Designing a minibinder against a Bacillota leucyl aminopeptidase

The target was a leucyl aminopeptidase from Bacillota, possibly a single domain of it: MKAADILFEICGNCKKDENILIITDQTSYEIAKRVYLETGDYPNRTLLMTEETGMHGADPSPLACEAMKRADIIYGCTTFSLFHSPTRREAAAKGVRFVNMVDYRMDMLDTGGLFSDFYSLGSICQKIAENLEGKDRCHITTELGTDFICSIKGRKPNPQIGRSPGKGMVSSPPDVECATCAVEGTANGVIYIDGSIPFPGLGLIHNPVKLTIKESRIINIEGGEEAEKLKNILNSVDDPNAYIVGEIGLGLNPNCKLSGSMLEDEGCGGTIHLACGDNVSFGGRTSCRLHLDMIFKSPTMIVDNVKILDQGEVVCC

The starting design was a minibinder of 63 residues: SDDDDDDLSEEEARFRRFLKVYLELAGDDEQAKREAEYFLRLLEENGADAAFKLYFRNRRRRR

A model of the two together, with the target as the first chain:
């Protein structure tokens, strides 16, 4: 199957007679054009190019907004995300599905995370959510030296299955992940970040960054140049809440590869991402101007004596 | 002018300090240059506090 077939048939669950809208802008157009040209067996698909919104979460042009409301499904192949746009949310309330293709690269259509069995990955993702629900003690270790404990009591897991098969559903393939959030003040231990910090100027981590965490606060950051860069970023926010950890996410797509990119790194199978800063959308109580993900590899994760991950491998399914 | 610089709001000054650190860390990275233009547009259209939140919140497109 071509990536465009996977996006339409699997991620979107598109039917041949549906009104499929591909919205794009000048920067993303070549990717959207390829998807359009490779899906010729969907006769009601429409490719619409509009100006870049210039801001994630902004509505596109008025005509594009009207098209969004009349679609059965939207493929947002744009430079700035339409995920949080008021019109996209209004369309979702009427049952319109959305597949977020924000900031795609052309190579993603030829190799990598899109070439996965999203049905099987979605099933695994849901089973992980079931194993996290109603649990309390979370213990994460790595051979590199990570040893981190927190409570997740009362936190609702957030599975992202990479598919939008039902009315109003949204997805961001190739990302498949399941996230939860630590209870405030309960996180303690040491984490070695050895994967990526997907933030401009950092990206892939070459020298592990050691985080010491006490009562959910990062109190020490050690390492080489990457650790100094991380310190500078967190200090520059000028908000003590930037140092509070909360989100814990399990990347589940084995065909995603760490590249330093926000699009794929969090979904990479065999990784956990820990985020500092704002966590309100994950059920936490930390409000912050920053939300920064830090990815580490090959974790073993045990929740209330149930092993979820063994050195990056899902073992609870 | 010099007076214009002194009249910057506390929030705008904080955002510009963040942007300075951001650019120093990124060096000559073309992606960092595009991100700096995006940061500046967010500032101009939304104010500094909103610019920070919109940038980081909306980069997580699946939530």

The site lay largely on the target's loops. It included hydrophobic residues such as Met55, Phe199, Pro200, Met262 and Leu290, and charged ones such as Glu177, Asp278 and Arg289. Every structure and binding effect described here was predicted by computation rather than measured. Each candidate was made from the running best, and residues belong to the binder unless marked as the target's.

1. The first candidate changed Phe52 to Trp, in helix 3. The starting design had no reliable pose, so the old contacts were unknown. On the matter of this change, predicted binding improved, and the candidate became the running best. Trp52 lay against target Arg289, plausibly because a broad aromatic ring suits arginine's flat, charged end.

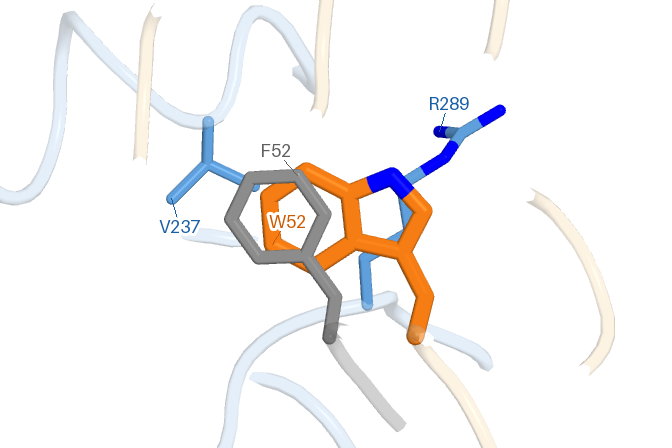
Phe52 to Trp near target Val237 and Arg289, with the old side chain gray, the new one orange and target residues blue. These views use one predicted model apiece and draw its polar contacts as dashes; only those that persist from model to model count as bonds in the text.

2. Next came Tyr38 to Lys, in helix 2, where the tyrosine had rested on target Gly54, Met55 and Phe80. With lysine, predicted binding came out about equal to the running best, which stayed. Lys38 still touched target Gly54 and formed a salt bridge with target Glu52, perhaps offsetting the lost packing.

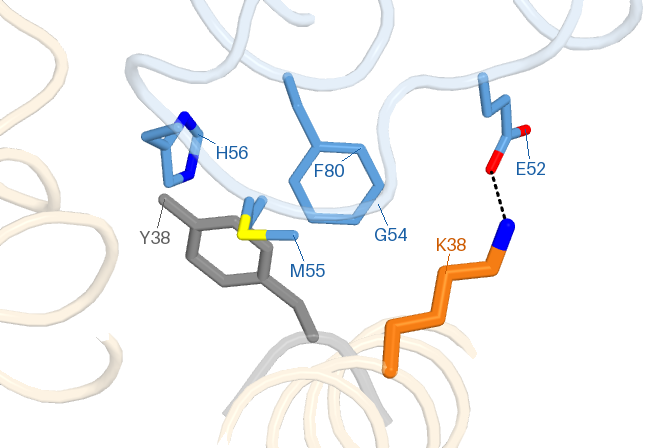
Tyr38 to Lys with target Glu52, Gly54, Met55 and Phe80.

3. Changing Trp52 to Asp removed the ring that had met target Arg289. Should the binder carry aspartate, the prediction ran, its affinity would hold steady, so Trp52 remained. Asp52 formed a salt bridge with the same arginine, which could apparently be satisfied by either a large ring or an opposite charge.

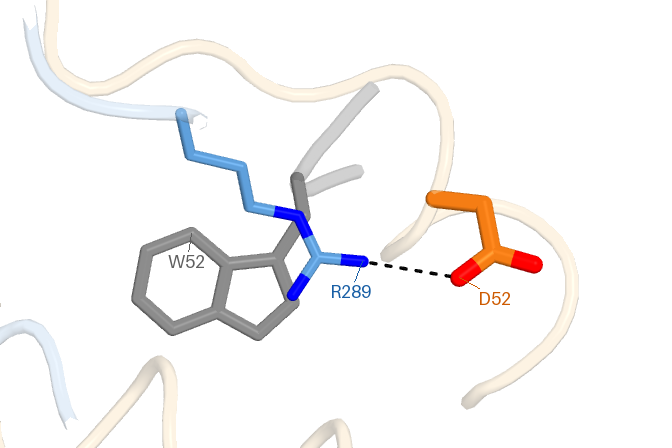
Trp52 to Asp beside target Arg289, with the old binder laid onto the new pose.

4. This candidate changed Ala26 to Glu, in helix 1, where alanine had only grazed target Pro200. When it came to glutamate, predicted binding got far worse, and the change was dropped. No reliable pose remained to inspect, but a charge pressed against a nonpolar proline would probably shed water without gaining a partner.

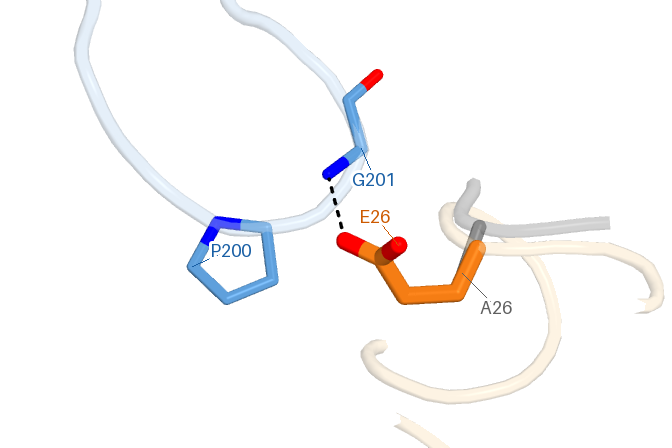
Ala26 to Glu near target Pro200 and Gly201.

5. In the binder's tail, changing Arg61 to Lys replaced a residue that had leaned on target His84. The lysine variant brought no predicted gain or loss and was set aside. Lys61 touched target Val102 instead, suggesting that either long, basic side chain could find a resting place at this stage.

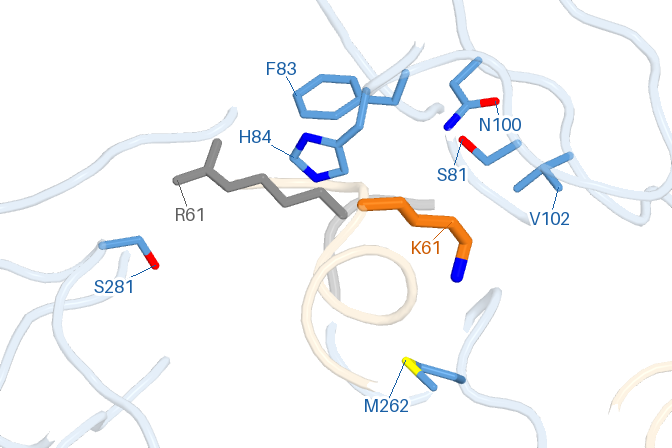
Arg61 to Lys with target His84, Asn100 and Val102.

6. Back in helix 1 came Leu25 to Thr. Leucine had contacted target Phe199, Lys229 and Ile233. I'd call the change neutral for predicted binding, and it was not kept. Thr25 met target Phe199 and Gly201, while Val21 picked up target Ile233, which may have compensated.

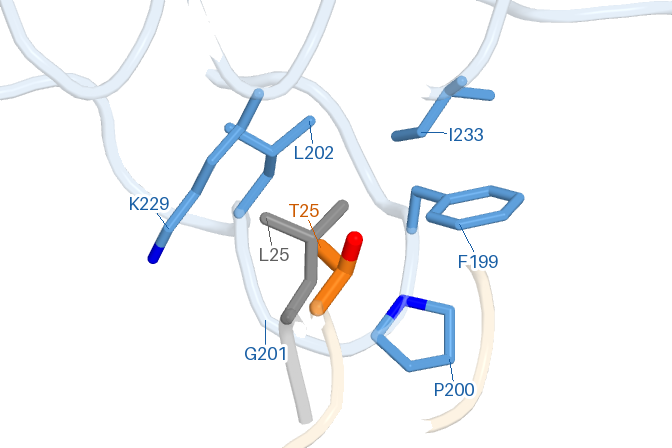
Leu25 to Thr with target Phe199, Gly201, Lys229 and Ile233.

7. This candidate paired Asn58 to Ser with Arg62 to Phe. Both old residues had touched target His56; Asn58 had hydrogen-bonded to its backbone, and Arg62's backbone to target Asn100. On the matter of this pair, predicted binding improved greatly, giving a new running best. Ser58 stayed on target His56. Phe62 settled against target Val102, Asp103, Met262 and Leu263, with a backbone hydrogen bond to target Ser172. That mostly hydrophobic patch probably suited a ring better than a charge, though neither change was tested alone.

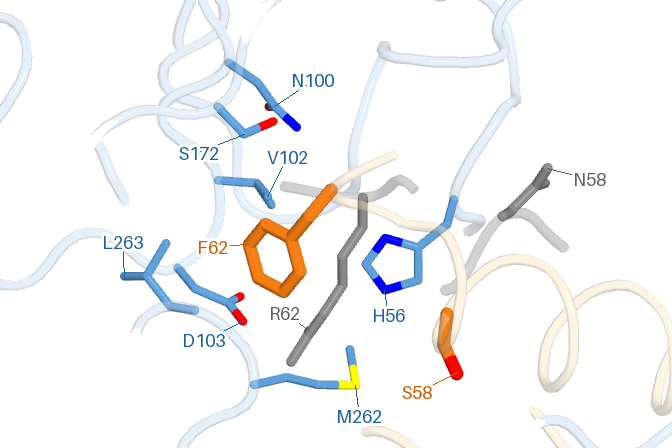
Asn58 to Ser and Arg62 to Phe with target His56, Val102, Ser172, Met262 and Leu263.

8. Helix 3 received Phe56 to Leu and Arg59 to Gln. Phe56 had contacted target Asp278, while Arg59 had touched target Met262 and hydrogen-bonded to the backbone of target Pro198. With both changes, predicted binding came out stronger than for the running best, and both were carried forward. Leu56 reached target Leu290 as well as Asp278, whereas Gln59 only brushed target Met262 and His291. Arg14 also gained hydrogen bonds to the backbone of target Val237 and Asp238. Leucine may have fitted better, but the credit could not be divided.

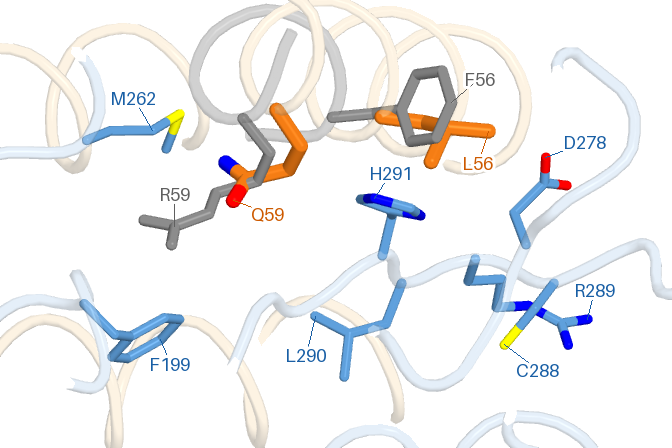
Phe56 to Leu and Arg59 to Gln with target Met262, Asp278, Leu290 and His291.

9. The changes here were Phe18 to His, Tyr22 to Ile, Leu54 to Tyr and Arg63 to Met. On the target, Phe18 had covered Phe199, Ser236, Val237 and Leu290; Tyr22 had met Phe199 and Pro200; and Leu54 had met Met55. Arg63 had touched target Phe282 and formed salt bridges with target Glu177, Glu247, Glu266 and Asp293. Should the binder carry this set, its affinity was expected to hold steady, so none was adopted. His18 hydrogen-bonded to target Ser236, Ile22 kept the old contacts, and Tyr54 spread onto target Gly57 and Ala58. Met63 lay against target Gln160, Glu177 and Phe282. Losing the salt bridges cost nothing evident, though gains elsewhere could have masked a penalty.

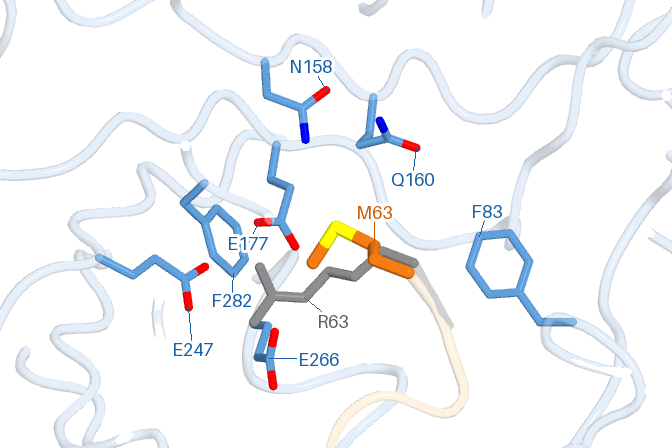
Arg63 to Met with target Gln160, Glu177, Glu247, Glu266 and Phe282.

10. Changing Leu56 to Val shortened a side chain that had rested on target Asp278 and Leu290. When it came to valine, predicted binding got worse, so leucine stayed. Val56 kept both partners and added target Arg289, while Arg14 lost its hydrogen bonds to the target's backbone. The contacts did not clearly explain the decline; valine's shorter reach or poorer fit to a helix may have mattered.

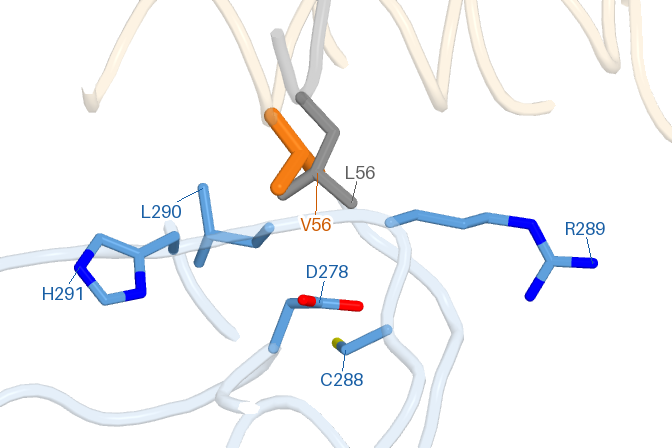
Leu56 to Val with target Asp278, Arg289 and Leu290.

11. Changing Tyr38 to Ala removed a ring that had lain on target Gly54 and Met55. The alanine variant showed no predicted gain or loss and was not adopted. Ala38 still touched target Met55, and the ring again seemed dispensable. Arg14 lost the same hydrogen bonds as in candidate 10, so their loss alone probably did not explain that decline.

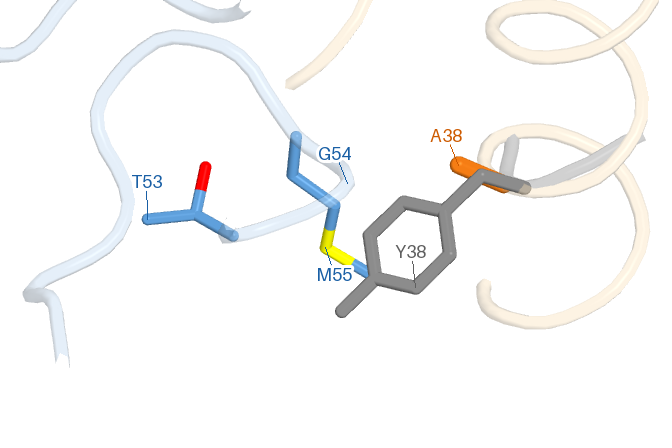
Tyr38 to Ala with target Thr53, Gly54 and Met55.

12. This candidate combined Leu25 to Val, Tyr38 to Ala, Tyr55 to Phe and Arg57 to Ala. On the target, Leu25 had contacted Phe199, Gly201, Lys229 and Ile233; Tyr38 had met Gly54 and Met55; and Tyr55 had met Leu290. Arg57 had touched target His84, close to the like charge of target Arg89. I'd call the set a winner for predicted binding, and it became the running best. Val25 kept target Gly201, Lys229 and Ile233, Phe55 added target Phe199 and Arg289, and the new alanines made little contact. Better hydrophobic packing and relief of charge repulsion were both plausible causes, but neither was isolated.

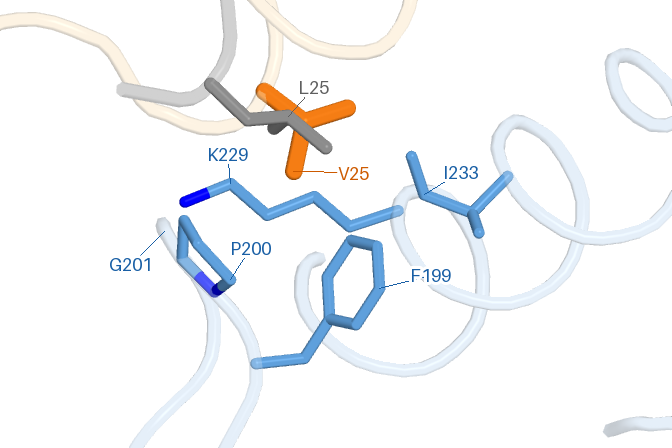
Leu25 to Val with target Phe199, Gly201, Lys229 and Ile233.

13. Next came Gln31 to Ser and Ala57 to Asn. Gln31 had only skimmed target Thr79 and Phe80, and Ala57 target His56. On the matter of this pair, predicted binding was essentially unaffected, and the running best stood. Ser31 made no lasting contact, while Asn57 touched target His56 and His84 and hydrogen-bonded to the former's backbone. That bond may merely have replaced one to water.

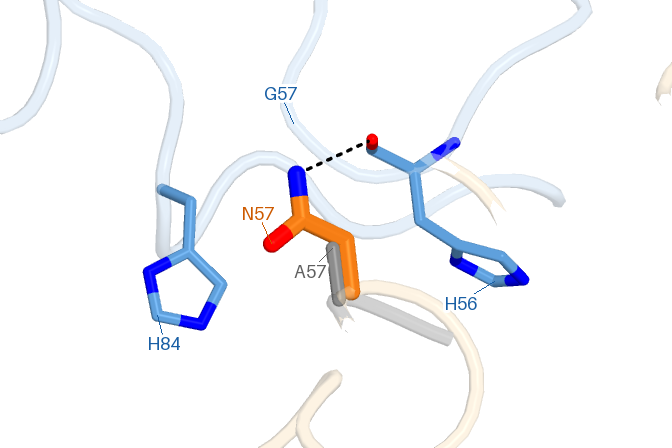
Ala57 to Asn with target His56, Gly57 and His84.

14. The changes were Gln31 to Lys, Trp52 to Phe, Leu54 to Ile and Arg61 to Met. Gln31 had brushed target Thr79 and Phe80, Trp52 had covered target Val237 and Arg289, and Leu54 had met target Met55. Arg61 now lay among target His56, Val102 and Met262, with a salt bridge to target Asp103. With this set, predicted binding came out weaker than for the running best, and it was discarded. Lys31 took up a salt bridge to target Asp103, and Ile54 kept its partner. However, Phe52 lost target Val237, and Met61 lost target Val102 and Asp103. Either loss could have contributed, and the return to Phe52 agreed with candidate 1.

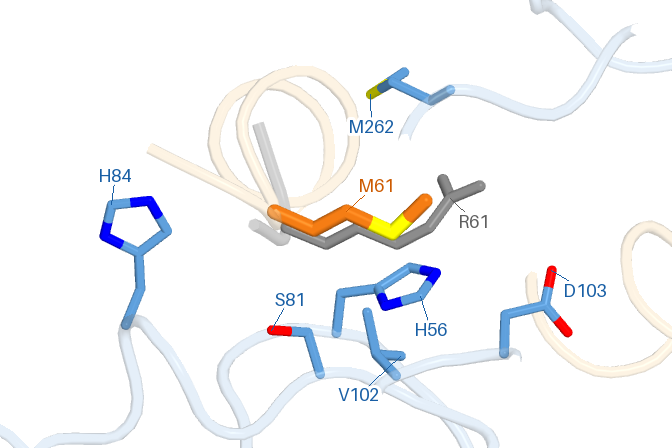
Arg61 to Met with target His56, Val102, Asp103 and Met262.

15. This candidate carried Arg14 to Lys, Ala26 to Ile, Leu54 to Ala and Phe62 to Gly. Arg14 had formed a salt bridge with target Asp238 while sitting near target Arg289. Ala26 had touched target Pro200, Leu54 target Met55, and Phe62 target Val102, Ser172, Met262 and Leu263. Should the binder carry these changes, its affinity was predicted to hold steady, so the running best stayed. Lys14 scarcely reached target Asp238, Ile26 and Ala54 kept their partners, and Gly62 retained only the backbone bond to target Ser172. Tolerance of Ile26 suggested that charge, more than size, had troubled Glu26. The Phe62 ring was evidently not essential, although new contacts from Gln31 and Arg34 to target Phe80 may have compensated.

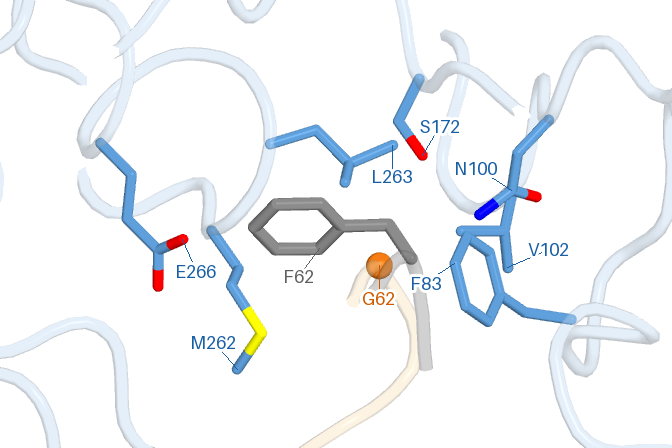
Phe62 to Gly with target Val102, Ser172, Met262 and Leu263.

16. Here the changes were Tyr22 to Leu, Val25 to Ile, Leu56 to Lys and Phe62 to Gly. On the target, Tyr22 had contacted Phe199 and Pro200; Val25 had met Gly201, Lys229 and Ile233; and Leu56 had met Asp278, Arg289, Leu290 and His291. Phe62 had occupied the patch around target Met262. When it came to this set, predicted binding got worse, and it was dropped. Leu22 and Ile25 kept their partners, and Gly62 again held only its backbone bond. Lys56 formed a salt bridge with target Asp278 but lost target Leu290 and His291. Since Gly62 had been tolerated before, Lys56 was a reasonable but unproven suspect.

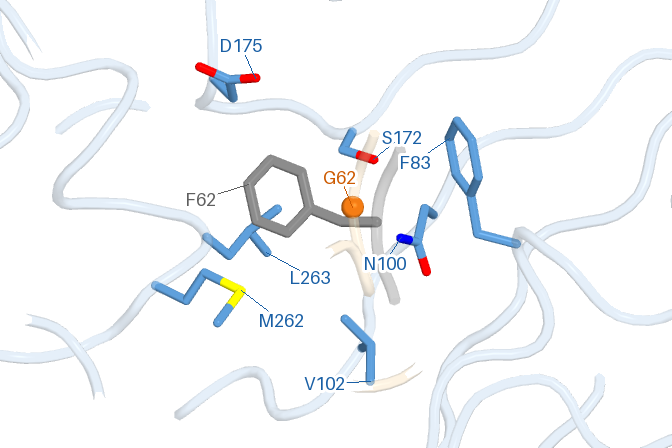
Phe62 to Gly with target Val102, Ser172, Asp175, Met262 and Leu263.

The best design overall was candidate 12, which also carried the changes from candidates 1, 7 and 8. It had a confidently modelled interface and far better predicted binding than the start: SDDDDDDLSEEEARFRRFLKVYLEVAGDDEQAKREAEAFLRLLEENGADAAWKLFLASQRRFR

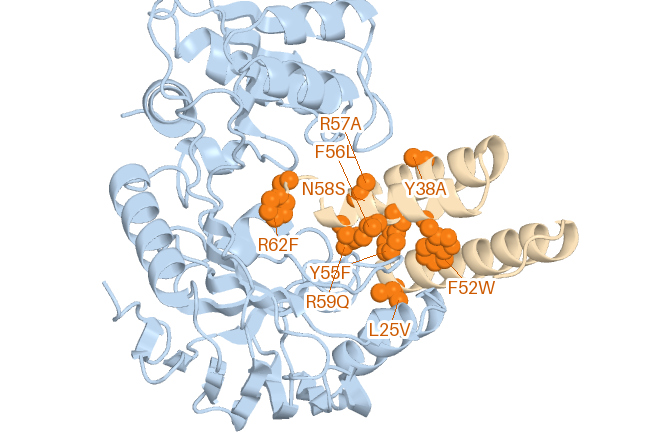
The final complex, with the target pale blue, the binder pale orange and side chains that differ from the start as orange spheres.

For this target, the predictions favored a largely hydrophobic face on helices 1 and 3. Phe18, Tyr22, Val25 and Ala26 covered the surface around target Phe199, Pro200, Ile233 and Val237. Trp52, Phe55 and Leu56 gathered around target Arg289 and Leu290, with aspartate an alternative at 52 in an early design. In the tail, the favored arrangement put Arg61 beside target Asp103, Phe62 by target Met262 and Leu263, and Arg63 against target Glu177 and Glu247, though the ring at 62 and the charge at 63 could each be lost alongside other changes. Position 38 tolerated very different side chains. The predictions argued most clearly against glutamate at 26 and valine at 56, and more tentatively against lysine at 56, phenylalanine at 52 and a positive charge at 57, near target Arg89.